# Refining a nanobody against a MoaD/ThiS family protein

Target, a MoaD/ThiS family protein from a Clostridia bacterium: MACFYYSLKTYSAEGSFNIEGKLVLPVQDITLEDFLKEISKKLGEDLNLVSADHGDHLILVNKMRVDWEREKKMLLFDGDQLVWIAPPFGG

Starting nanobody: QVQLVESGGGLVQAGGSLRLSCAASGFTFSIYAAHWYRQAPGKEREWVAAIRMDSGSAHYADSVKGRFTISRDNAKNTVYLQMNSLKPEDTAVYYCNVVVKIAPHINDNYWGQGTQVTVSS

In silico complex, binder last:
């Protein structure tokens, strides 16, 4: 079992919110794209975290910015942390 | 005490090869995994490859797959990056990053100073 940590931040016209948590999975490592799919399953699909249209969002893995399109297959290891920040609306 | 020393960078013509090394010393915890990253001038640092130290399982960014090979030697606490078919766009400072488990499900990351790779046309 491995533990992967996440912080999801989003902003809208109605305000902002922050969801923090962890996933405990029966794997030793997971790709970034699969991790986002697992978070979406846990939180429900209304967050749409696996949408290909995340173009303006910011992703950090262990405090390093990740280019989703080029690096969605990078591996996360036990203890890694993801920060995902949705862009503000009205852009 | 804890040190990561990259070496093996240099100037090479396109189509050539280089082998980078990352030697780790002074760690009291076992190294769990390692990465290579690179940063070209004026660009953000990008992930290149990763390896699990226990299994040797390796994974690559699409831009280097088939050309680069990450490997390790656990007896020497050393990680390698064999770079073949080098292109000018591979020009960057290459950084080694090691992942160390400091407690159950808690890790820490250590970075080397980097080694310059320059690929001329």
């Amino acid at each position: 079992m491995a533990c992967f940590y996440y912080s999801l931040k989003t902003y809208s016209a109605e305000g902002s919110f922050n969801i923090e948590g962890k996933l405990v999975l029966p794997v030793q490592d997971i790709t970034l794209e699969d991790f986002l799919k697992e978070i979406s399953k846990k939180l429900g699909e209304d967050l749409n975290l696996v949408s290909a249209d995340h173009g303006d969002h910011l992703i950090l893995v262990n405090k390093m910015r990740v280019d989703w399109e080029r690096e969605k297959k990078m591996l996360l290891f036990d203890g890694d942390q993801l920060v995902w920040i949705a862009p503000p609306f009205g852009g | 005490q804890v040190q990561l020393v990259e070496s093996g960078g240099g100037l090479v013509q396109a189509g050539g090869s280089l082998r980078l090394s990352c030697a780790a010393s002074g760690f009291t915890f076992s190294i769990y995994a390692a990465h290579w990253y690179r940063q070209a001038p004026g660009k953000e640092r990008e992930w290149v490859a990763a390896i699990r130290m226990d299994s040797g399982s390796a994974h690559y960014a699409d831009s280097v797959k088939g050309r680069f090979t990450i490997s390790r030697d656990n007896a020497k606490n050393t990680v390698y990056l064999q770079m073949n078919s080098l292109k000018p766009e591979d020009t960057a400072v290459y950084y080694c990053n090691v992942v160390v488990k400091i407690a159950p499900h808690i890790n820490d990351n250590y970075w080397g100073q980097g080694t310059q790779v320059t690929v001329s046309s």

The site centers on a target loop carrying Met74, Leu75, Phe77, Asp78, Gly79 and Asp80, with Met64, Arg65, Arg70 and Glu71 alongside. The binder's CDR loops meet the stretch from Leu75 to Asp80, while its framework covers the rest. Numbering runs sequentially along each chain and follows no antibody scheme.

All structures and binding outcomes here are computed, with no experimental measurements behind them. Each step modifies the reference, meaning the best design so far, and is compared with it.

## Step 1: H35W + A50V

The predicted effect of H35W + A50V is much weaker binding. Binder His35 (CDR1) and Ala50 (CDR2) both rest against target Phe77, and the variant cannot be placed reliably. Enlarging both may crowd that ring. Neither substitution is kept.

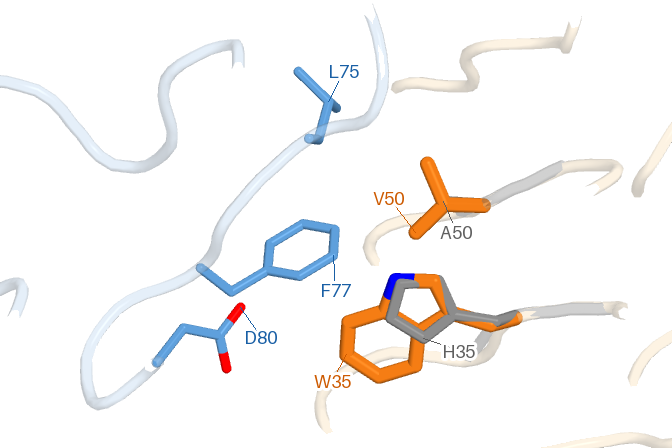
H35W + A50V overlaid on the earlier pose near target Leu75, Phe77 and Asp80, with old side chains gray, new ones orange and target residues blue. Throughout, dashed lines are the polar contacts of just the one model drawn; the text counts only contacts that most of the models share.

## Step 2: H59I + N107V

The predicted outcome of H59I + N107V is a large loss of affinity. Binder His59 (CDR2) touches target Leu75, while Asn107 (CDR3) hydrogen-bonds to target Asp80 and the Asp78 backbone. Valine's side chain cannot make those bonds, which may be why no convincing complex emerges, though Ile59 could contribute. The reference stands.

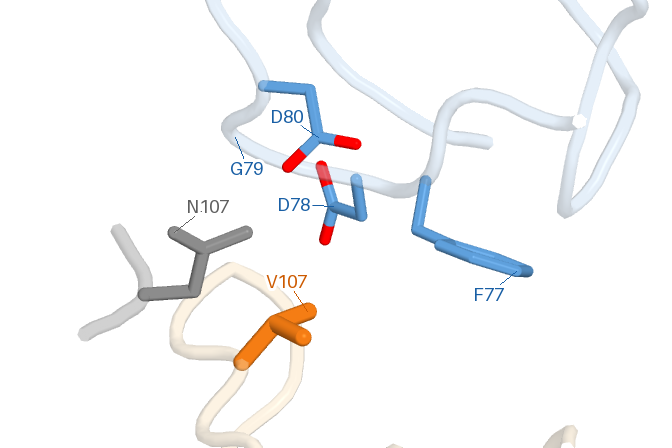
N107V beside target Asp78, Gly79 and Asp80.

## Step 3: A33R + A50W

Once A33R + A50W is in the sequence, expected affinity is far lower. Both binder alanines, in CDR1 and CDR2, lie against target Phe77. Their replacements are much bulkier and plausibly do not fit, leaving the binding mode uncertain. Both are dropped.

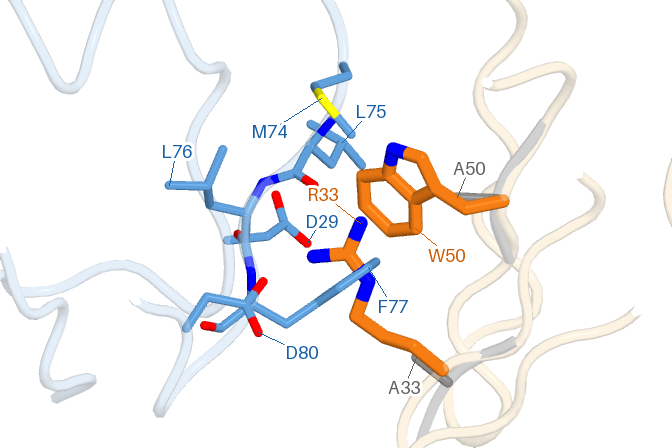
A33R + A50W overlaid on the earlier pose near target Leu75 and Phe77.

## Step 4: A33V

Should the binder carry A33V, its affinity is predicted to rise. Valine keeps the contact with target Phe77, and its two extra carbons may fit the ring more snugly. Binder Tyr32 gains a hydrogen bond to the target Asp78 backbone, although Lys101 stops packing against that aspartate and Asn107 loses its bond to target Asp80. This variant becomes the reference.

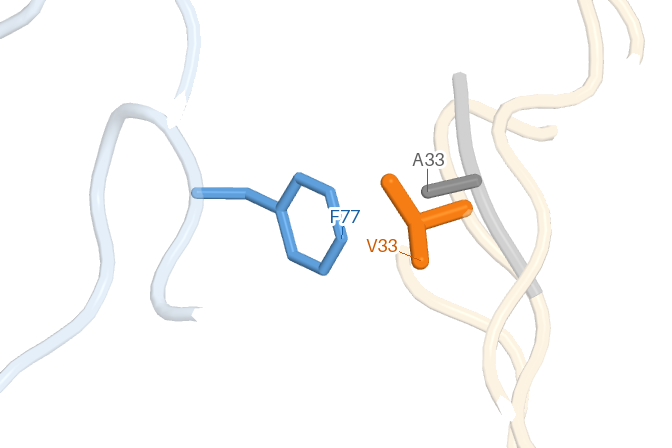
A33V beside target Phe77.

## Step 5: V33L + N107D

Modeling suggests that, upon V33L + N107D, the binder loses much of its affinity. No dependable pose is found. Leucine may be too long for the space beside target Phe77, and aspartate brings negative charge toward target Asp78 and Asp80 while giving up asparagine's hydrogen-bond donor. Either could be responsible, and Val33 and Asn107 stay.

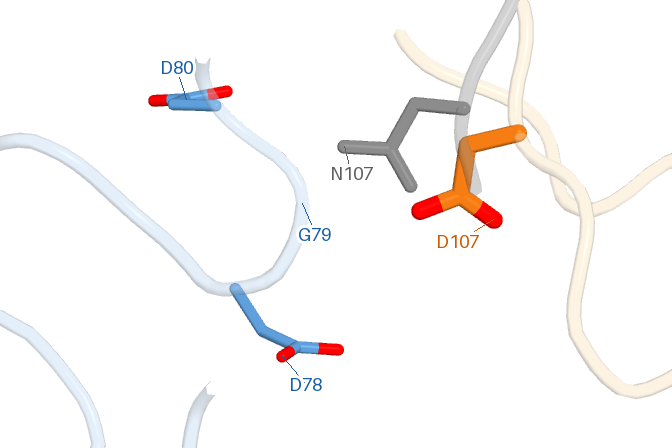
N107D overlaid on the earlier pose near target Asp78, Gly79 and Asp80.

## Step 6: Y32M + V33G

Y32M + V33G is predicted to improve binding. In CDR1, Met32 still contacts target Phe77 and Asp78 but lacks tyrosine's hydrogen bond, and Gly33 only grazes Phe77.

The binder also shifts. Its framework Arg45 leaves target Met64 and forms hydrogen bonds with target Arg65 and Arg70, and its Glu44 packs against Arg70. Binder Trp47 loses a backbone bond to target Glu71, and Ala50 leaves Phe77. The benefit may come from this repositioning, so it need not mean that glycine alone beats valine. Both substitutions enter the reference.

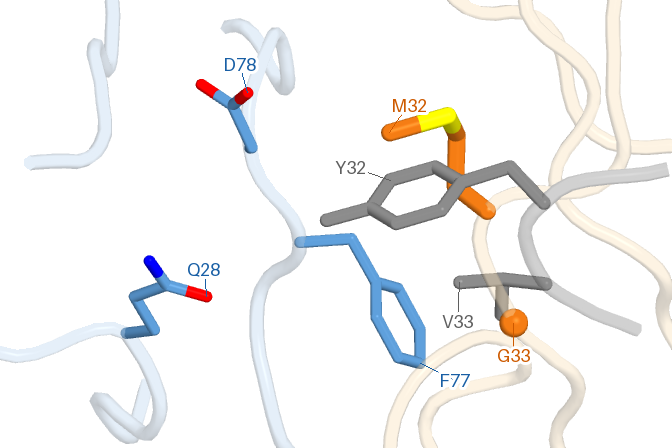
Y32M + V33G near target Gln28, Phe77 and Asp78.

## Step 7: D108E

The expected effect of D108E is that binding gets neither stronger nor weaker. Binder Asp108 (CDR3) merely brushes target Asn62, and glutamate makes no lasting contact. Exchanging acids at the margin seems to matter little, and Asp108 stays.

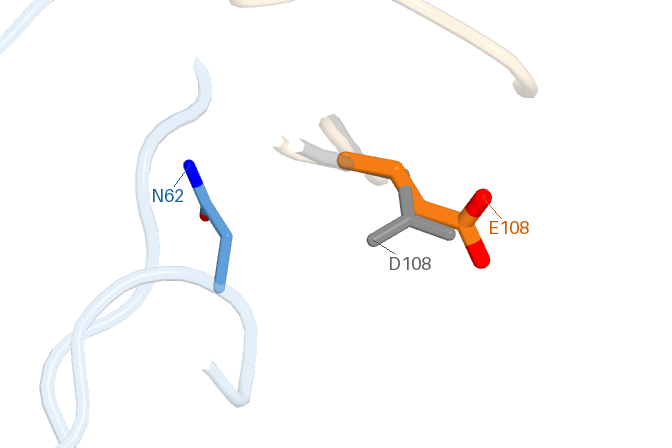
D108E near target Asn62.

## Step 8: S30P + S55G + K101R

For S30P + S55G + K101R, the prediction is a gain of affinity. Binder positions 30 (CDR1) and 55 (CDR2) have no persistent target contact before or after. In CDR3, Lys101 has none by now either, whereas Arg101 forms a salt bridge with target Asp78 and a hydrogen bond to its backbone. Meanwhile, binder Arg52 settles against target Asp29 as Ser57 loses its bond there.

Arginine's branched, donor-rich tip offers a plausible explanation, but proline and glycine could also help by shaping their loops. All three are carried forward.

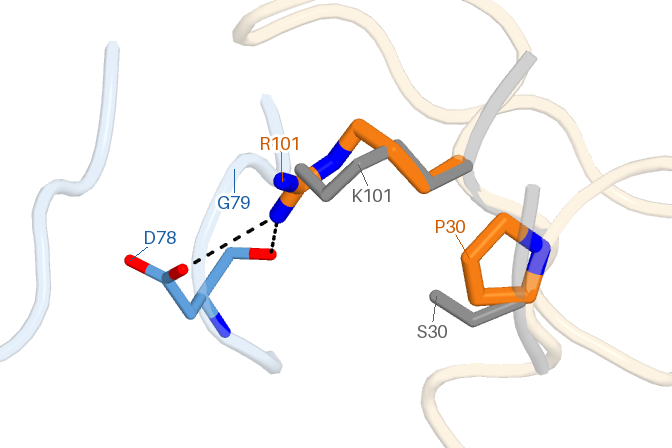
K101R and S30P, shown with target Asp78 and Gly79.

## Step 9: V99L

With V99L in the sequence, predicted affinity is much lower. Leucine at this CDR3 position contacts target Phe77, as valine does. Elsewhere, binder Asn109 loses its hydrogen bond to target Asn62 and Glu44 its packing on target Arg70, while Tyr37 and Trp47 gain contacts with target Met64 and Glu71, respectively. The longer side chain may nudge the interface, but these exchanges do not clearly explain so large a drop. Val99 stays.

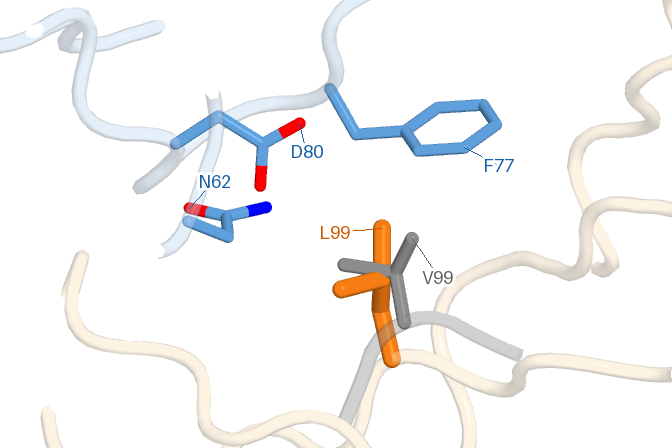
V99L near target Asn62, Phe77 and Asp80.

## Step 10: N107I

Should the binder carry N107I, its affinity is expected to fall sharply. In the current reference, Asn107 lies against target Gly79 and hydrogen-bonds to both Asp80 and the Asp78 backbone. Isoleucine yields no trustworthy pose. This lone substitution suggests that a branched hydrocarbon cannot replace the amide in such a polar spot, and it is discarded.

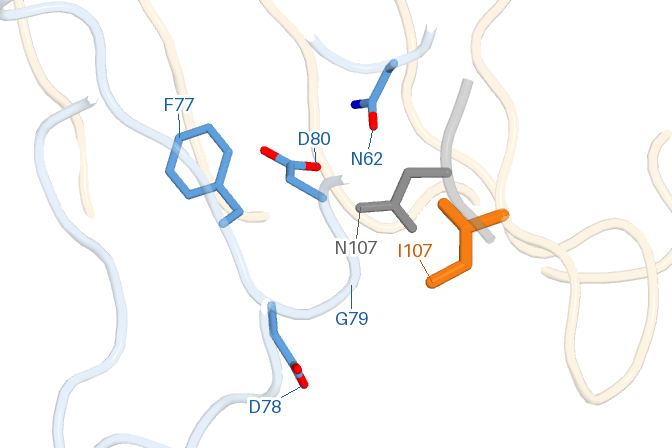
N107I beside target Asp78, Gly79 and Asp80.

## Step 11: A34M + A50V + V99Y

Modeling points to a large loss of affinity upon A34M + A50V + V99Y. Binder Ala34 (CDR1) skims target Phe77, Val99 presses against it, and Ala50 now sits on target Leu75. All three grow, and the complex is no longer well defined. Crowding is a reasonable guess, and none is retained.

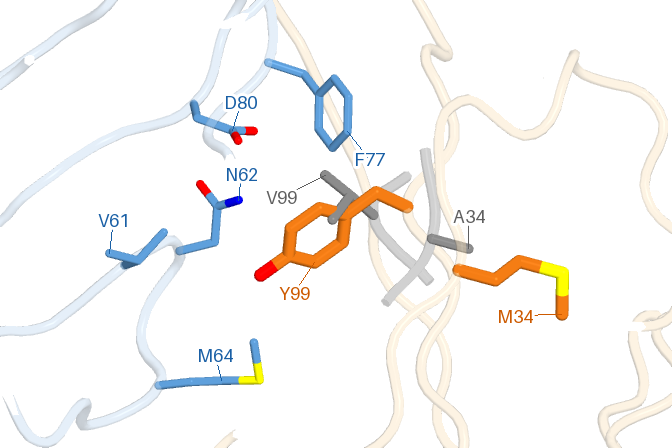
V99Y and A34M near target Asn62, Met64 and Phe77.

## Step 12: F29S + M53W + R101K

F29S + M53W + R101K is predicted to impair binding. Binder positions 29 (CDR1) and 53 (CDR2) remain without stable target contacts. Lys101 hardly reaches target Asp78, forfeiting arginine's salt bridge and hydrogen bond. Binder Arg45 also loses its bonds to target Arg65 and Glu71, and new contacts from Met32, Tyr37 and Glu44 apparently do not compensate. This fits a role for Arg101 without isolating it. The reference is unchanged.

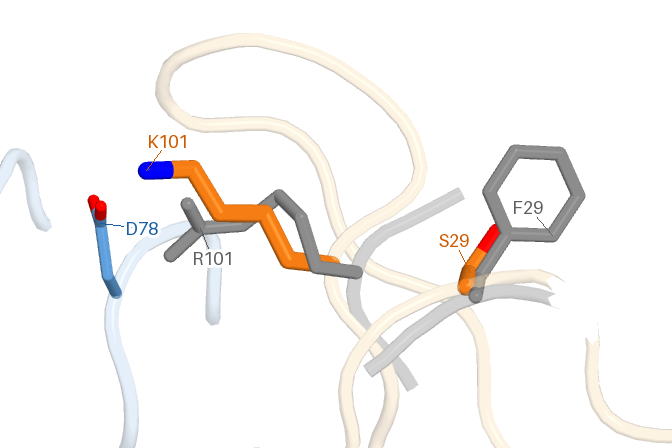
R101K and F29S with target Asp78, the old binder overlaid on the new pose.

## Step 13: H35V + N109F

The computed effect of H35V + N109F is far weaker binding. Binder His35 spans target Leu75 and Phe77, and Asn109 (CDR3) hydrogen-bonds to target Asn62. Valine has less reach and phenylalanine cannot supply that bond, so either might explain why the variant finds no clear position. Both are set aside.

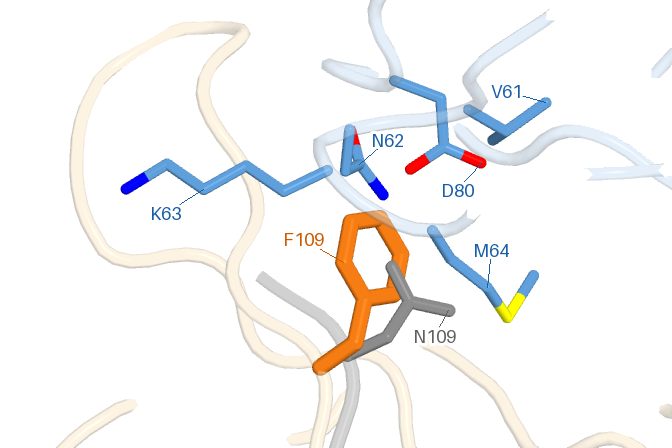
N109F overlaid on the earlier pose near target Val61, Asn62 and Met64.

## Step 14: A50Y

The predicted outcome of A50Y is a steep loss of affinity. Binder Ala50 meets target Leu75 with just a methyl group, and tyrosine leaves the pose unresolved. Together with the earlier variants carrying valine or tryptophan here, this suggests there is little spare room. Ala50 stays.

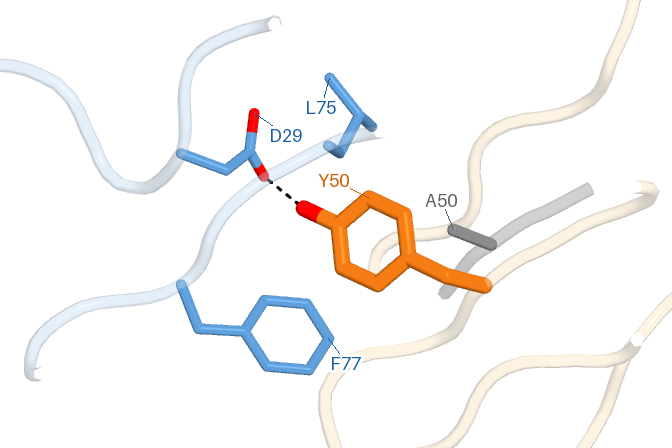
A50Y near target Asp29, Leu75 and Phe77.

## Step 15: M32L + S57Y

Once M32L + S57Y is present, modeled affinity is lower. Binder Met32 by now only brushes target Phe77 and Asp78, and leucine keeps just the faint Asp78 contact. In CDR2, Ser57 grazes target Asp29, whereas tyrosine lies against both Asp29 and Leu75. The contacts do not readily explain the decline, though a ring beside a carboxylate could hinder its hydration. Neither is adopted.

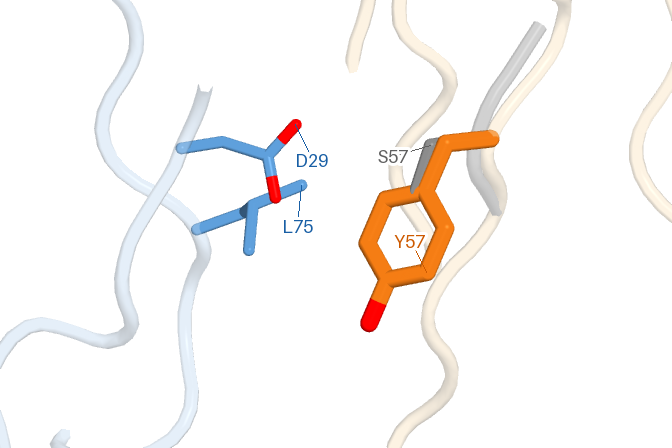
S57Y beside target Asp29 and Leu75.

## Step 16: M32A + H35L + N107S

Should the binder carry M32A + H35L + N107S, its predicted affinity falls a long way. No credible arrangement is found. Alanine trims a marginal contact, leucine replaces the flat ring against target Leu75 and Phe77, and serine may be too short to bridge target Asp78 and Asp80. Their effects cannot be separated, and the reference stands.

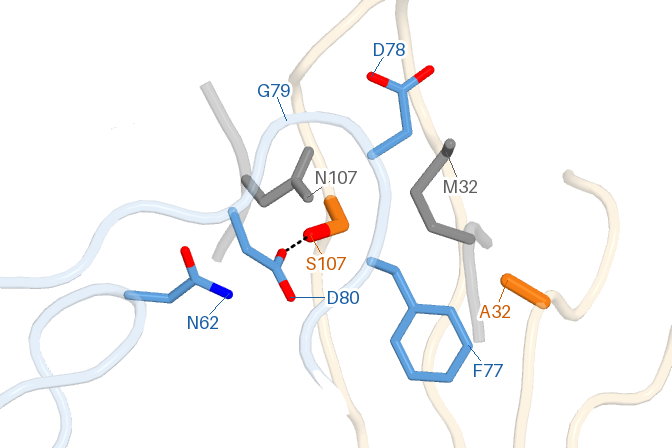
N107S and M32A near target Phe77, Asp78 and Asp80.

## The resulting design

The best design comes from step 8 and differs from the start by S30P + Y32M + A33G + S55G + K101R. It is predicted to bind far better than the starting nanobody, with moderate confidence in the modeled interface.

Final sequence: QVQLVESGGGLVQAGGSLRLSCAASGFTFPIMGAHWYRQAPGKEREWVAAIRMDGGSAHYADSVKGRFTISRDNAKNTVYLQMNSLKPEDTAVYYCNVVVRIAPHINDNYWGQGTQVTVSS

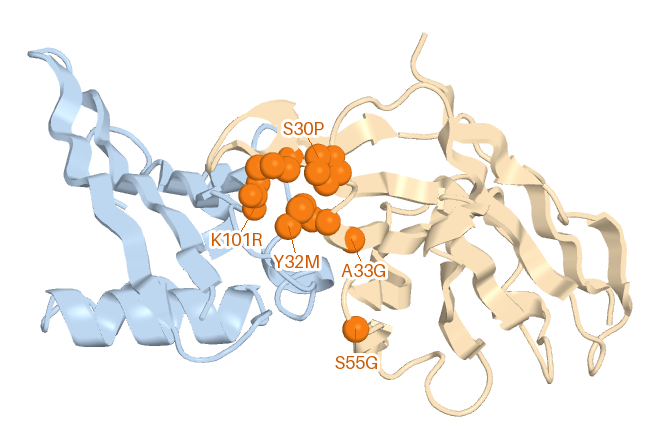
The whole final complex, with the target pale blue, the binder pale orange and side chains that differ from the start as orange spheres.

## What this target wants

Around target Leu75 and Phe77, the predictions favor compact side chains. Binder His35, Ala50 and Val99 fit here, flanked by Arg52 and His59. Avoid added bulk at 50 and 99, where single substitutions are enough to cause large predicted losses. Position 33 accommodates valine, or glycine together with Met32. Variants with larger residues at 33, or without His35, fare poorly, though always alongside other changes.

At target Asp78 and Asp80, the predictions favor hydrogen-bond donors and positive charge: asparagine at binder position 107 and probably arginine at 101. Avoid hydrophobic replacements for Asn107; variants with aspartate or serine there also do badly, in combinations.

The remaining modeled contacts are worth preserving, although none is tested alone. Binder Arg45, Arg52 and Asp62 form salt bridges with target Glu71, Asp29 and Lys73, respectively. Binder His105 and Asn109 hydrogen-bond to target Tyr5 and Asn62, and framework Trp47 and Trp111 supply aromatic surfaces for target Met74 and Met64.